# A Nanobody at the Tryptophan Loop of an NlpC/P60 Protein

A tryptophan set in a loop marked this site on an NlpC/P60 family protein from Bacillota. Just beyond it ran a helix bearing acidic side chains, followed by a loop rich in glycine. The binder was a nanobody of 113 residues.

Target sequence: MEKMTENMIHWAESKLGSTEYAGWCLSFIEDALEISNGIEIFGGDSAKESCEMYYDAIQTGVPERGAFVFYDCLCPSENGPVGWGHCGISLGDGRVIHAWDIVRIDDYLAIEKLTALTGDHPKYLGWVALERVLSQKPIM

Starting nanobody: QVQLQESGGGLVQAGGSLRLSCAASGNIYRIYRMGWYRQAPGKEREFVAAIRHTGYARYADSVKGRFTISRDNAKNTVYLQMNSLKPEDTAVYYCASSRGKYWGQGTQVTVSS

Modelled complex:
Amino acid sequence: MEKMTENMIHWAESKLGSTEYAGWCLSFIEDALEISNGIEIFGGDSAKESCEMYYDAIQTGVPERGAFVFYDCLCPSENGPVGWGHCGISLGDGRVIHAWDIVRIDDYLAIEKLTALTGDHPKYLGWVALERVLSQKPIM
Amino acid sequence: QVQLQESGGGLVQAGGSLRLSCAASGNIYRIYRMGWYRQAPGKEREFVAAIRHTGYARYADSVKGRFTISRDNAKNTVYLQMNSLKPEDTAVYYCASSRGKYWGQGTQVTVSS
Repeated sequence: MEKMTENMIHWAESKLGSTEYAGWCLSFIEDALEISNGIEIFGGDSAKESCEMYYDAIQTGVPERGAFVFYDCLCPSENGPVGWGHCGISLGDGRVIHAWDIVRIDDYLAIEKLTALTGDHPKYLGWVALERVLSQKPIM
Repeated sequence: QVQLQESGGGLVQAGGSLRLSCAASGNIYRIYRMGWYRQAPGKEREFVAAIRHTGYARYADSVKGRFTISRDNAKNTVYLQMNSLKPEDTAVYYCASSRGKYWGQGTQVTVSS
């Protein structure tokens, strides 16, 4: 578990400053876990859907290192604002690495001060341990 | 609602090639990941390959170097080029989006020795 966590975080940190994942926050954190470790994980199509899938294990407070961290947020879409949410990976010290306009590191509560193109701000929902993410089965 | 339709399966001799296609239709906005899984009789469904919206691809170890996944976002279609086929590749191949949120009906691939 600790090696998988460090692989994921090192991969994520290698993307700092990149615009490759702008608007694709869930893709960023799932790619970080999957690519760095050569595995397949299961989640939704958005941060909101993934948060709903893992909700049985959501926790509040300061996220543990390697946790997936979730926020409510209205995001821009071709059909108007959509509640796709926002997400990132906890560094374990209150910091979160996430893809906003660029891949960046922010305090997990300072993320609530960011302004989406919709004018909305992320609202912290909590975090899910990496063990729970890894345990998710395919939806049939 | 998303619908996935596979095509391109069939019977082929060992060492041969096939190209599978998966066309997505319906409410397909925000599907950033599509992939292929396969299931042989009496076995669990297993991961074969996946491709992200960015074009990033990942493969199961058993197919690396032989299979290539690609994506045409304009057509909402994903392809699996299967080369150097082996009898062990015989299975029903399923297209999936959102890692199993949406599944196709499957297409049979049979590799004869």

Every structure and binding outcome described here was a computer prediction, with nothing measured. Residues are numbered sequentially along each chain, without an antibody numbering scheme, and each trial was made on the best design so far and compared with it.

## The CDR3 and CDR1 loops

The first trial, S98R, was predicted to be harmless. The binder's Ser98, in CDR3, had hydrogen-bonded to target Asp45, whereas arginine reached target Glu30 and the backbone of Gly43 and Gly44. Meanwhile the binder's Arg58 and Arg99 lost salt bridges to target Glu40 and Glu34, respectively, which may have cancelled the gain. The starting design stayed.

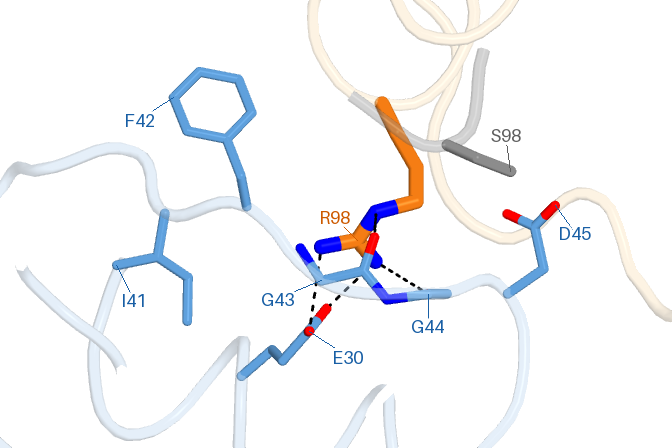
S98R beside target Glu30 and the stretch from Ile41 to Asp45, with the old side chain gray, the new one orange and target residues blue. Dashes in these pictures mark polar contacts in a single prediction; only those that persist from model to model count as bonds in the text.

Y29Q in CDR1 and G100D in CDR3 were together predicted to be harmless, and were not kept. The binder's Tyr29 had only brushed target Glu78 and Asn79, and its Gly100 had grazed Ile139 and Met140. Glutamine settled against target Ser77 and Trp84, and aspartate against Phe42, but the binder's Tyr32 gave up some packing.

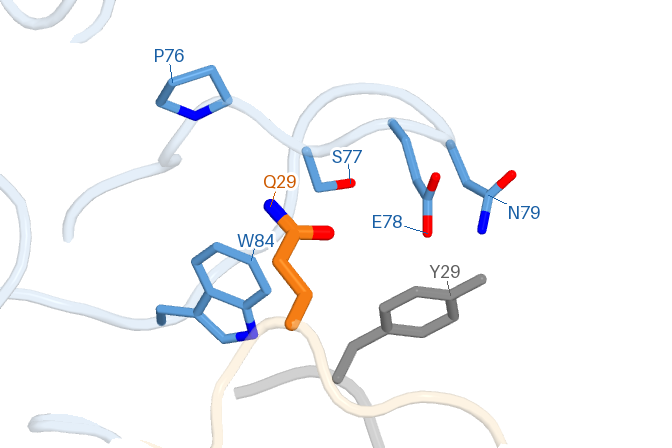
Y29Q with target Pro76 to Asn79 and Trp84.

For N27S, also in CDR1, the prediction was a harmless change. Neither asparagine nor serine held a steady contact with the target, so asparagine remained.

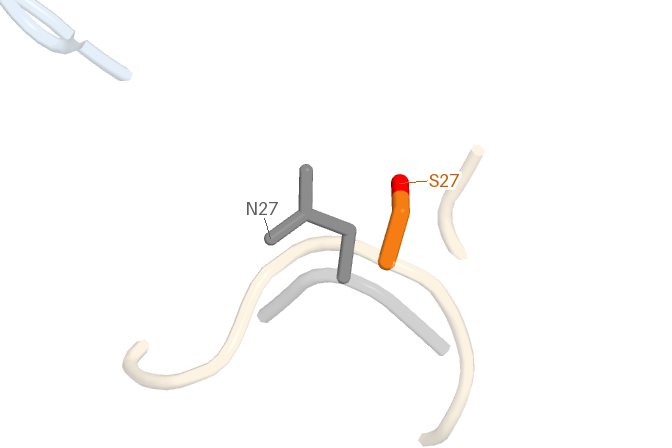
N27S, with the old binder laid onto the new pose and no target residue near enough to draw.

G100F was predicted to be harmless and was set aside. The new ring lay against target Phe42, a natural aromatic partner, but the binder's Tyr32 came away from target Leu26 and Asp45, and its Arg99 stopped packing against Ile41. As with aspartate, a side chain here seemed to trade one contact for others.

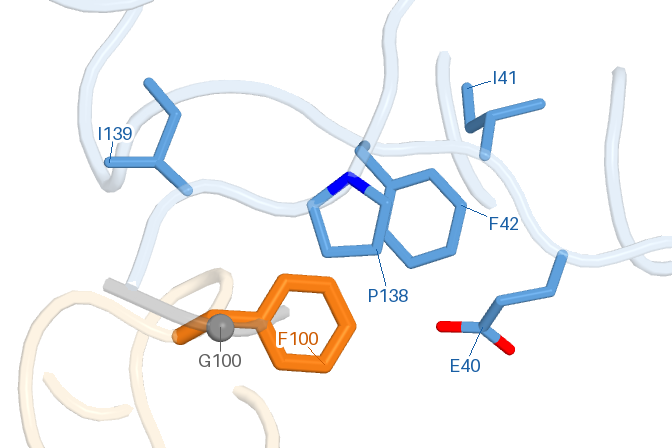
G100F with target Glu40, Ile41, Phe42, Pro138 and Ile139.

The CDR1 change R30K was predicted to be harmless. The binder's Arg30 had rested against target Trp24 and Trp84 while hydrogen-bonding to the backbone of Gly23. Lysine, also long and positively charged, preserved that bond and the Trp24 contact, though it missed Trp84. Arginine stayed.

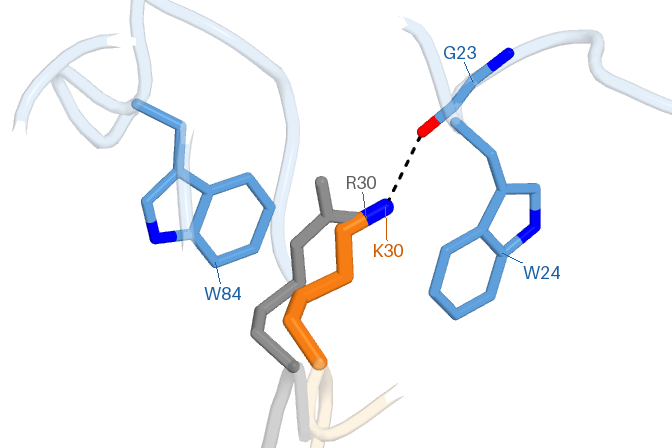
R30K with target Gly23, Trp24 and Trp84.

## The acidic helix and the glycine-rich loop

Y56R in CDR2, combined with R99T in CDR3, was predicted to be helpful. The binder's Tyr56 had leaned on target Ile35, and arginine now formed salt bridges with Asp31 and Glu34 on the helix. Thr99 simply packed against target Gly44, abandoning the old arginine's bridges to Glu30, Glu34 and Glu40. The pose shifted, and the binder's Tyr32 gained hydrogen bonds to target Ser27 and Asp45. Neither change could be credited alone, and both entered the best design so far.

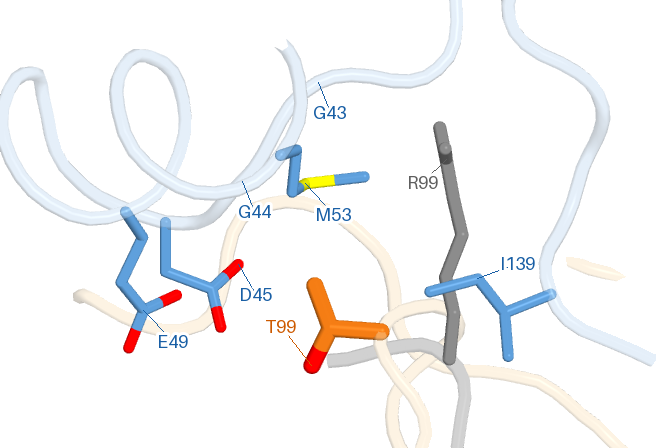
R99T, with the old binder laid onto the new pose, near target Gly43 to Asp45, Glu49, Met53 and Ile139.

R30Y with S98P was predicted to be harmless. Tyrosine only skimmed the target tryptophans against which the binder's Arg30 had packed, and proline, like Ser98 by then, made little contact. In another shifted pose, the binder's Asn27 hydrogen-bonded to target Ser77 and Asn79, and its Arg33 to the Gly44 backbone, perhaps making up for the losses. The pair was dropped.

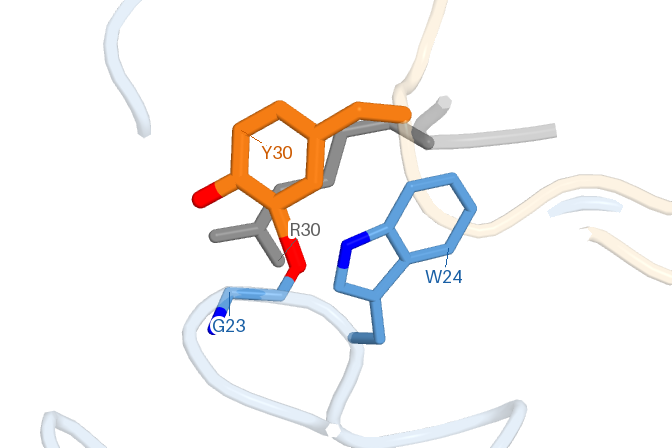
R30Y, with the old binder laid onto the new pose, beside target Gly23 and Trp24.

Tried on the design carrying Arg56 and Thr99, S98R was predicted to be helpful. Where serine had grazed target Ile139, arginine formed a salt bridge with Glu30, hydrogen-bonded to the backbone of Ile41 and Gly44, and lay along Phe42 and Gly43 as the pose moved. Exposed backbone carbonyls make good partners for a guanidinium group. The binder's Arg99 had once engaged much of this patch, so its removal may explain why the same change now paid off. Arg98 was carried forward.

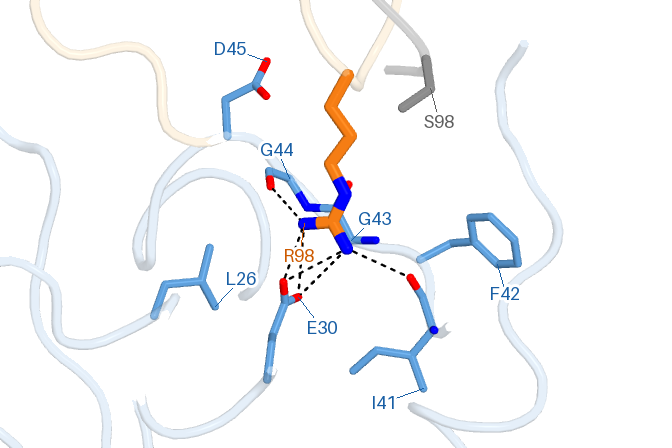
S98R with target Leu26, Glu30 and the stretch from Ile41 to Asp45.

## CDR1 and the target's tryptophans

R30L was predicted to be harmful and was discarded. The binder's Arg30 had packed against target Trp24 and Trp84, while leucine lay against Asp45 instead. A plausible cost was the exchange of a cation beside aromatic rings for a nonpolar group beside an acid.

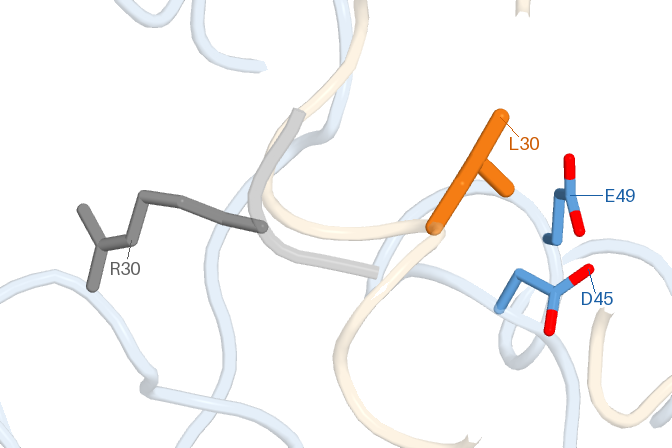
R30L, with the old binder laid onto the new pose, near target Asp45 and Glu49.

Y29N was predicted to be harmless. The binder's Tyr29 had packed against target Glu78, and asparagine found no lasting partner, which suggested that this packing contributed little. Tyrosine was retained.

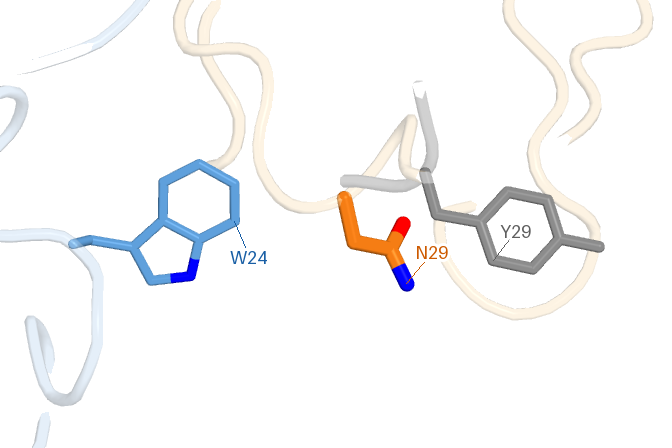
Y29N, with the old binder laid onto the new pose, and target Trp24.

On this later background, N27S was predicted to be helpful and joined the best design so far. Both side chains merely brushed target Asn79, so their own contacts did not explain the result. The benefit may have been indirect: the binder's Tyr32 regained a hydrogen bond to the backbone of target Ser27, and its Arg33 added packing against Glu30 and a salt bridge to Asp31.

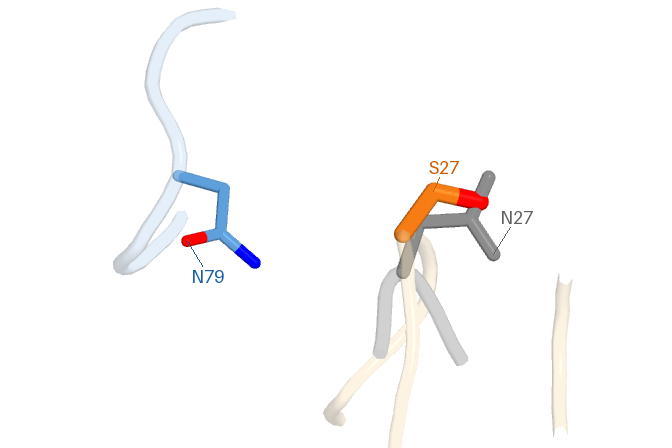
N27S beside target Asn79.

The prediction for R30W was a harmful change, and arginine stayed. Tryptophan still touched target Trp84 but lacked the arginine's contact with Trp24 and its hydrogen bond to Gly23. The binder's Tyr32 and Arg33 also lost contacts. A rigid, uncharged ring was apparently a poor substitute here.

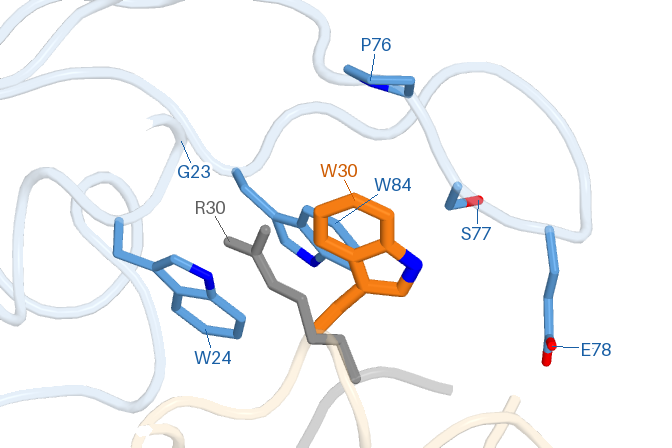
R30W with target Gly23, Trp24, Pro76 to Glu78 and Trp84.

Y29F was predicted to be harmful and was not adopted. The binder's Tyr29 had lain against target Glu78 and Asn79, but phenylalanine only skimmed Trp24, and the neighboring Arg30 lost its bond to target Gly23. Since glutamine and asparagine had been tolerated in earlier designs, a polar group may have mattered more here than a ring.

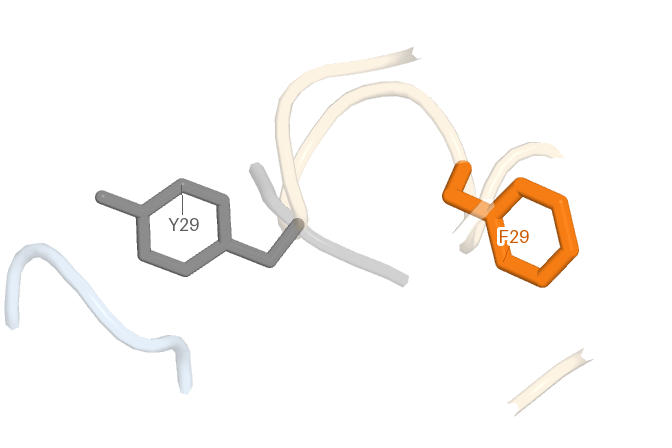
Y29F, with the old binder laid onto the new pose and no target residue near enough to draw.

Pairing R30W with Y32I was predicted to be harmful. Trp30 again missed target Gly23 and Trp24. Ile32 kept much of the tyrosine's packing and gained a backbone hydrogen bond to target Asp45, but lost the Trp24 contact and the hydrogen bonds to Ser27 and Glu30. Because R30W had already fared worse alone, isoleucine's share was uncertain. Neither change was kept.

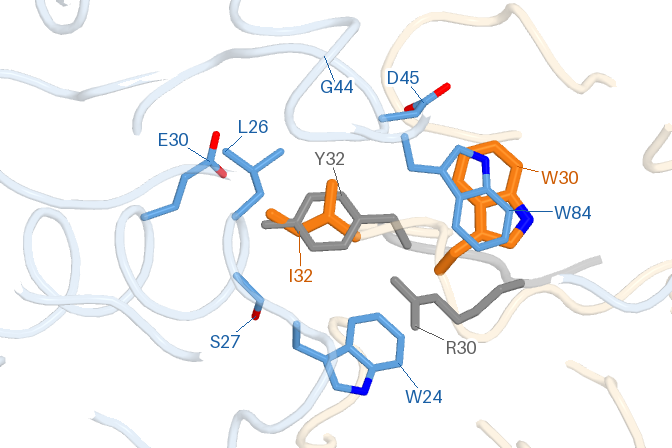
Y32I and R30W with target Trp24, Leu26, Ser27, Glu30, Gly44, Asp45 and Trp84.

## CDR2 and the base of CDR3

R52Y together with S97K was predicted to be very harmful, and was discarded. The binder's Arg52, in CDR2, had bridged to target Glu34 and Glu40, while tyrosine scarcely reached Glu34. Lysine replaced a serine that had hardly met the target, and formed a salt bridge with Asp45. Lost charge pairing, added bulk or both could have been responsible.

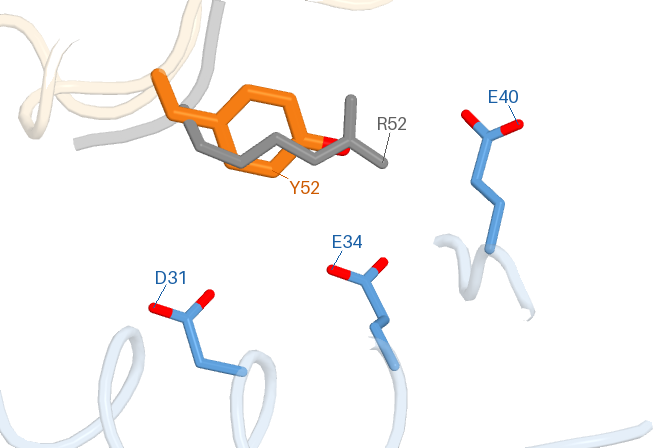
R52Y with target Asp31, Glu34 and Glu40.

S97Y alone was predicted to be very harmful, so serine remained. The ring pressed against target Asp45, which serine had only grazed, and the pose shifted. The binder's Tyr32 lost Asp45, its Arg33 lost contacts with target Glu30 and Asp31, and its Arg56 came near the like charge of target Lys15. With the lysine result, this suggested little room for a large side chain at position 97.

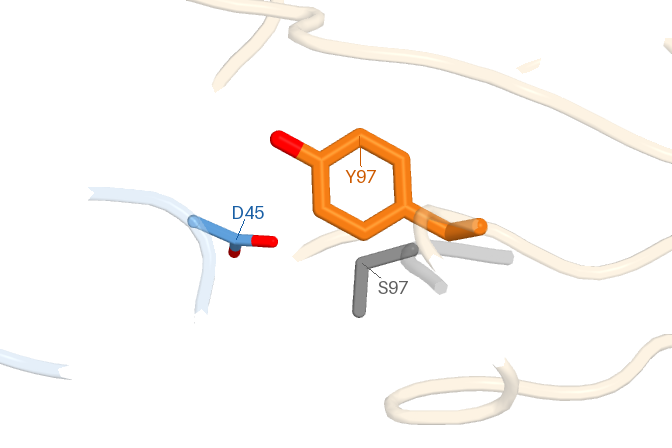
S97Y beside target Asp45.

## The interface as a whole

The best design overall carried N27S, Y56R, S98R and R99T. Its predicted binding was far better than that of the start, although the modelled interface was only moderately confident.

Final nanobody: QVQLQESGGGLVQAGGSLRLSCAASGSIYRIYRMGWYRQAPGKEREFVAAIRHTGRARYADSVKGRFTISRDNAKNTVYLQMNSLKPEDTAVYYCASRTGKYWGQGTQVTVSS

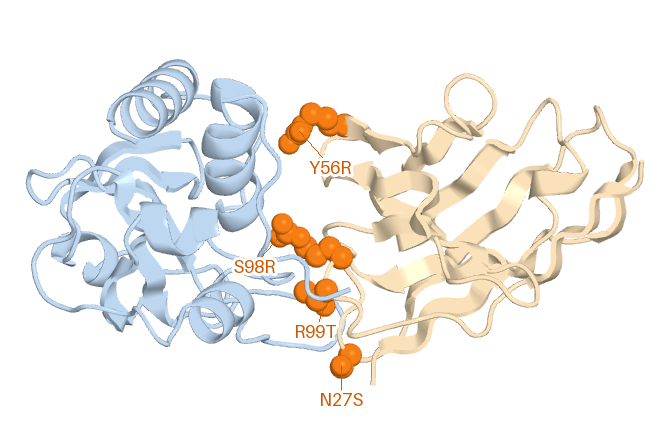
The final complex, with the target pale blue, the binder pale orange and the side chains that differ from the start as orange spheres.

The predictions favored well-placed positive charge facing the target's acids. Binder arginines at 33, 52, 56 and 58 together covered target Glu30, Asp31, Glu34 and Glu40, though none was tested by a lone change. In CDR3, the favored arrangement was Arg98, reaching target Glu30 and the glycine-rich loop, beside a short Thr99.

Around target Trp24, the models favored a long, positive side chain at binder position 30, with Tyr32 packing and hydrogen-bonding nearby and His53 also touching the ring. Binder position 29 suited a side chain with a polar group, and serine at 27 helped only in the later design. The predictions argued against leucine or tryptophan at 30, phenylalanine at 29 and bulk at 97, and gave reason for caution in removing the charge at 52.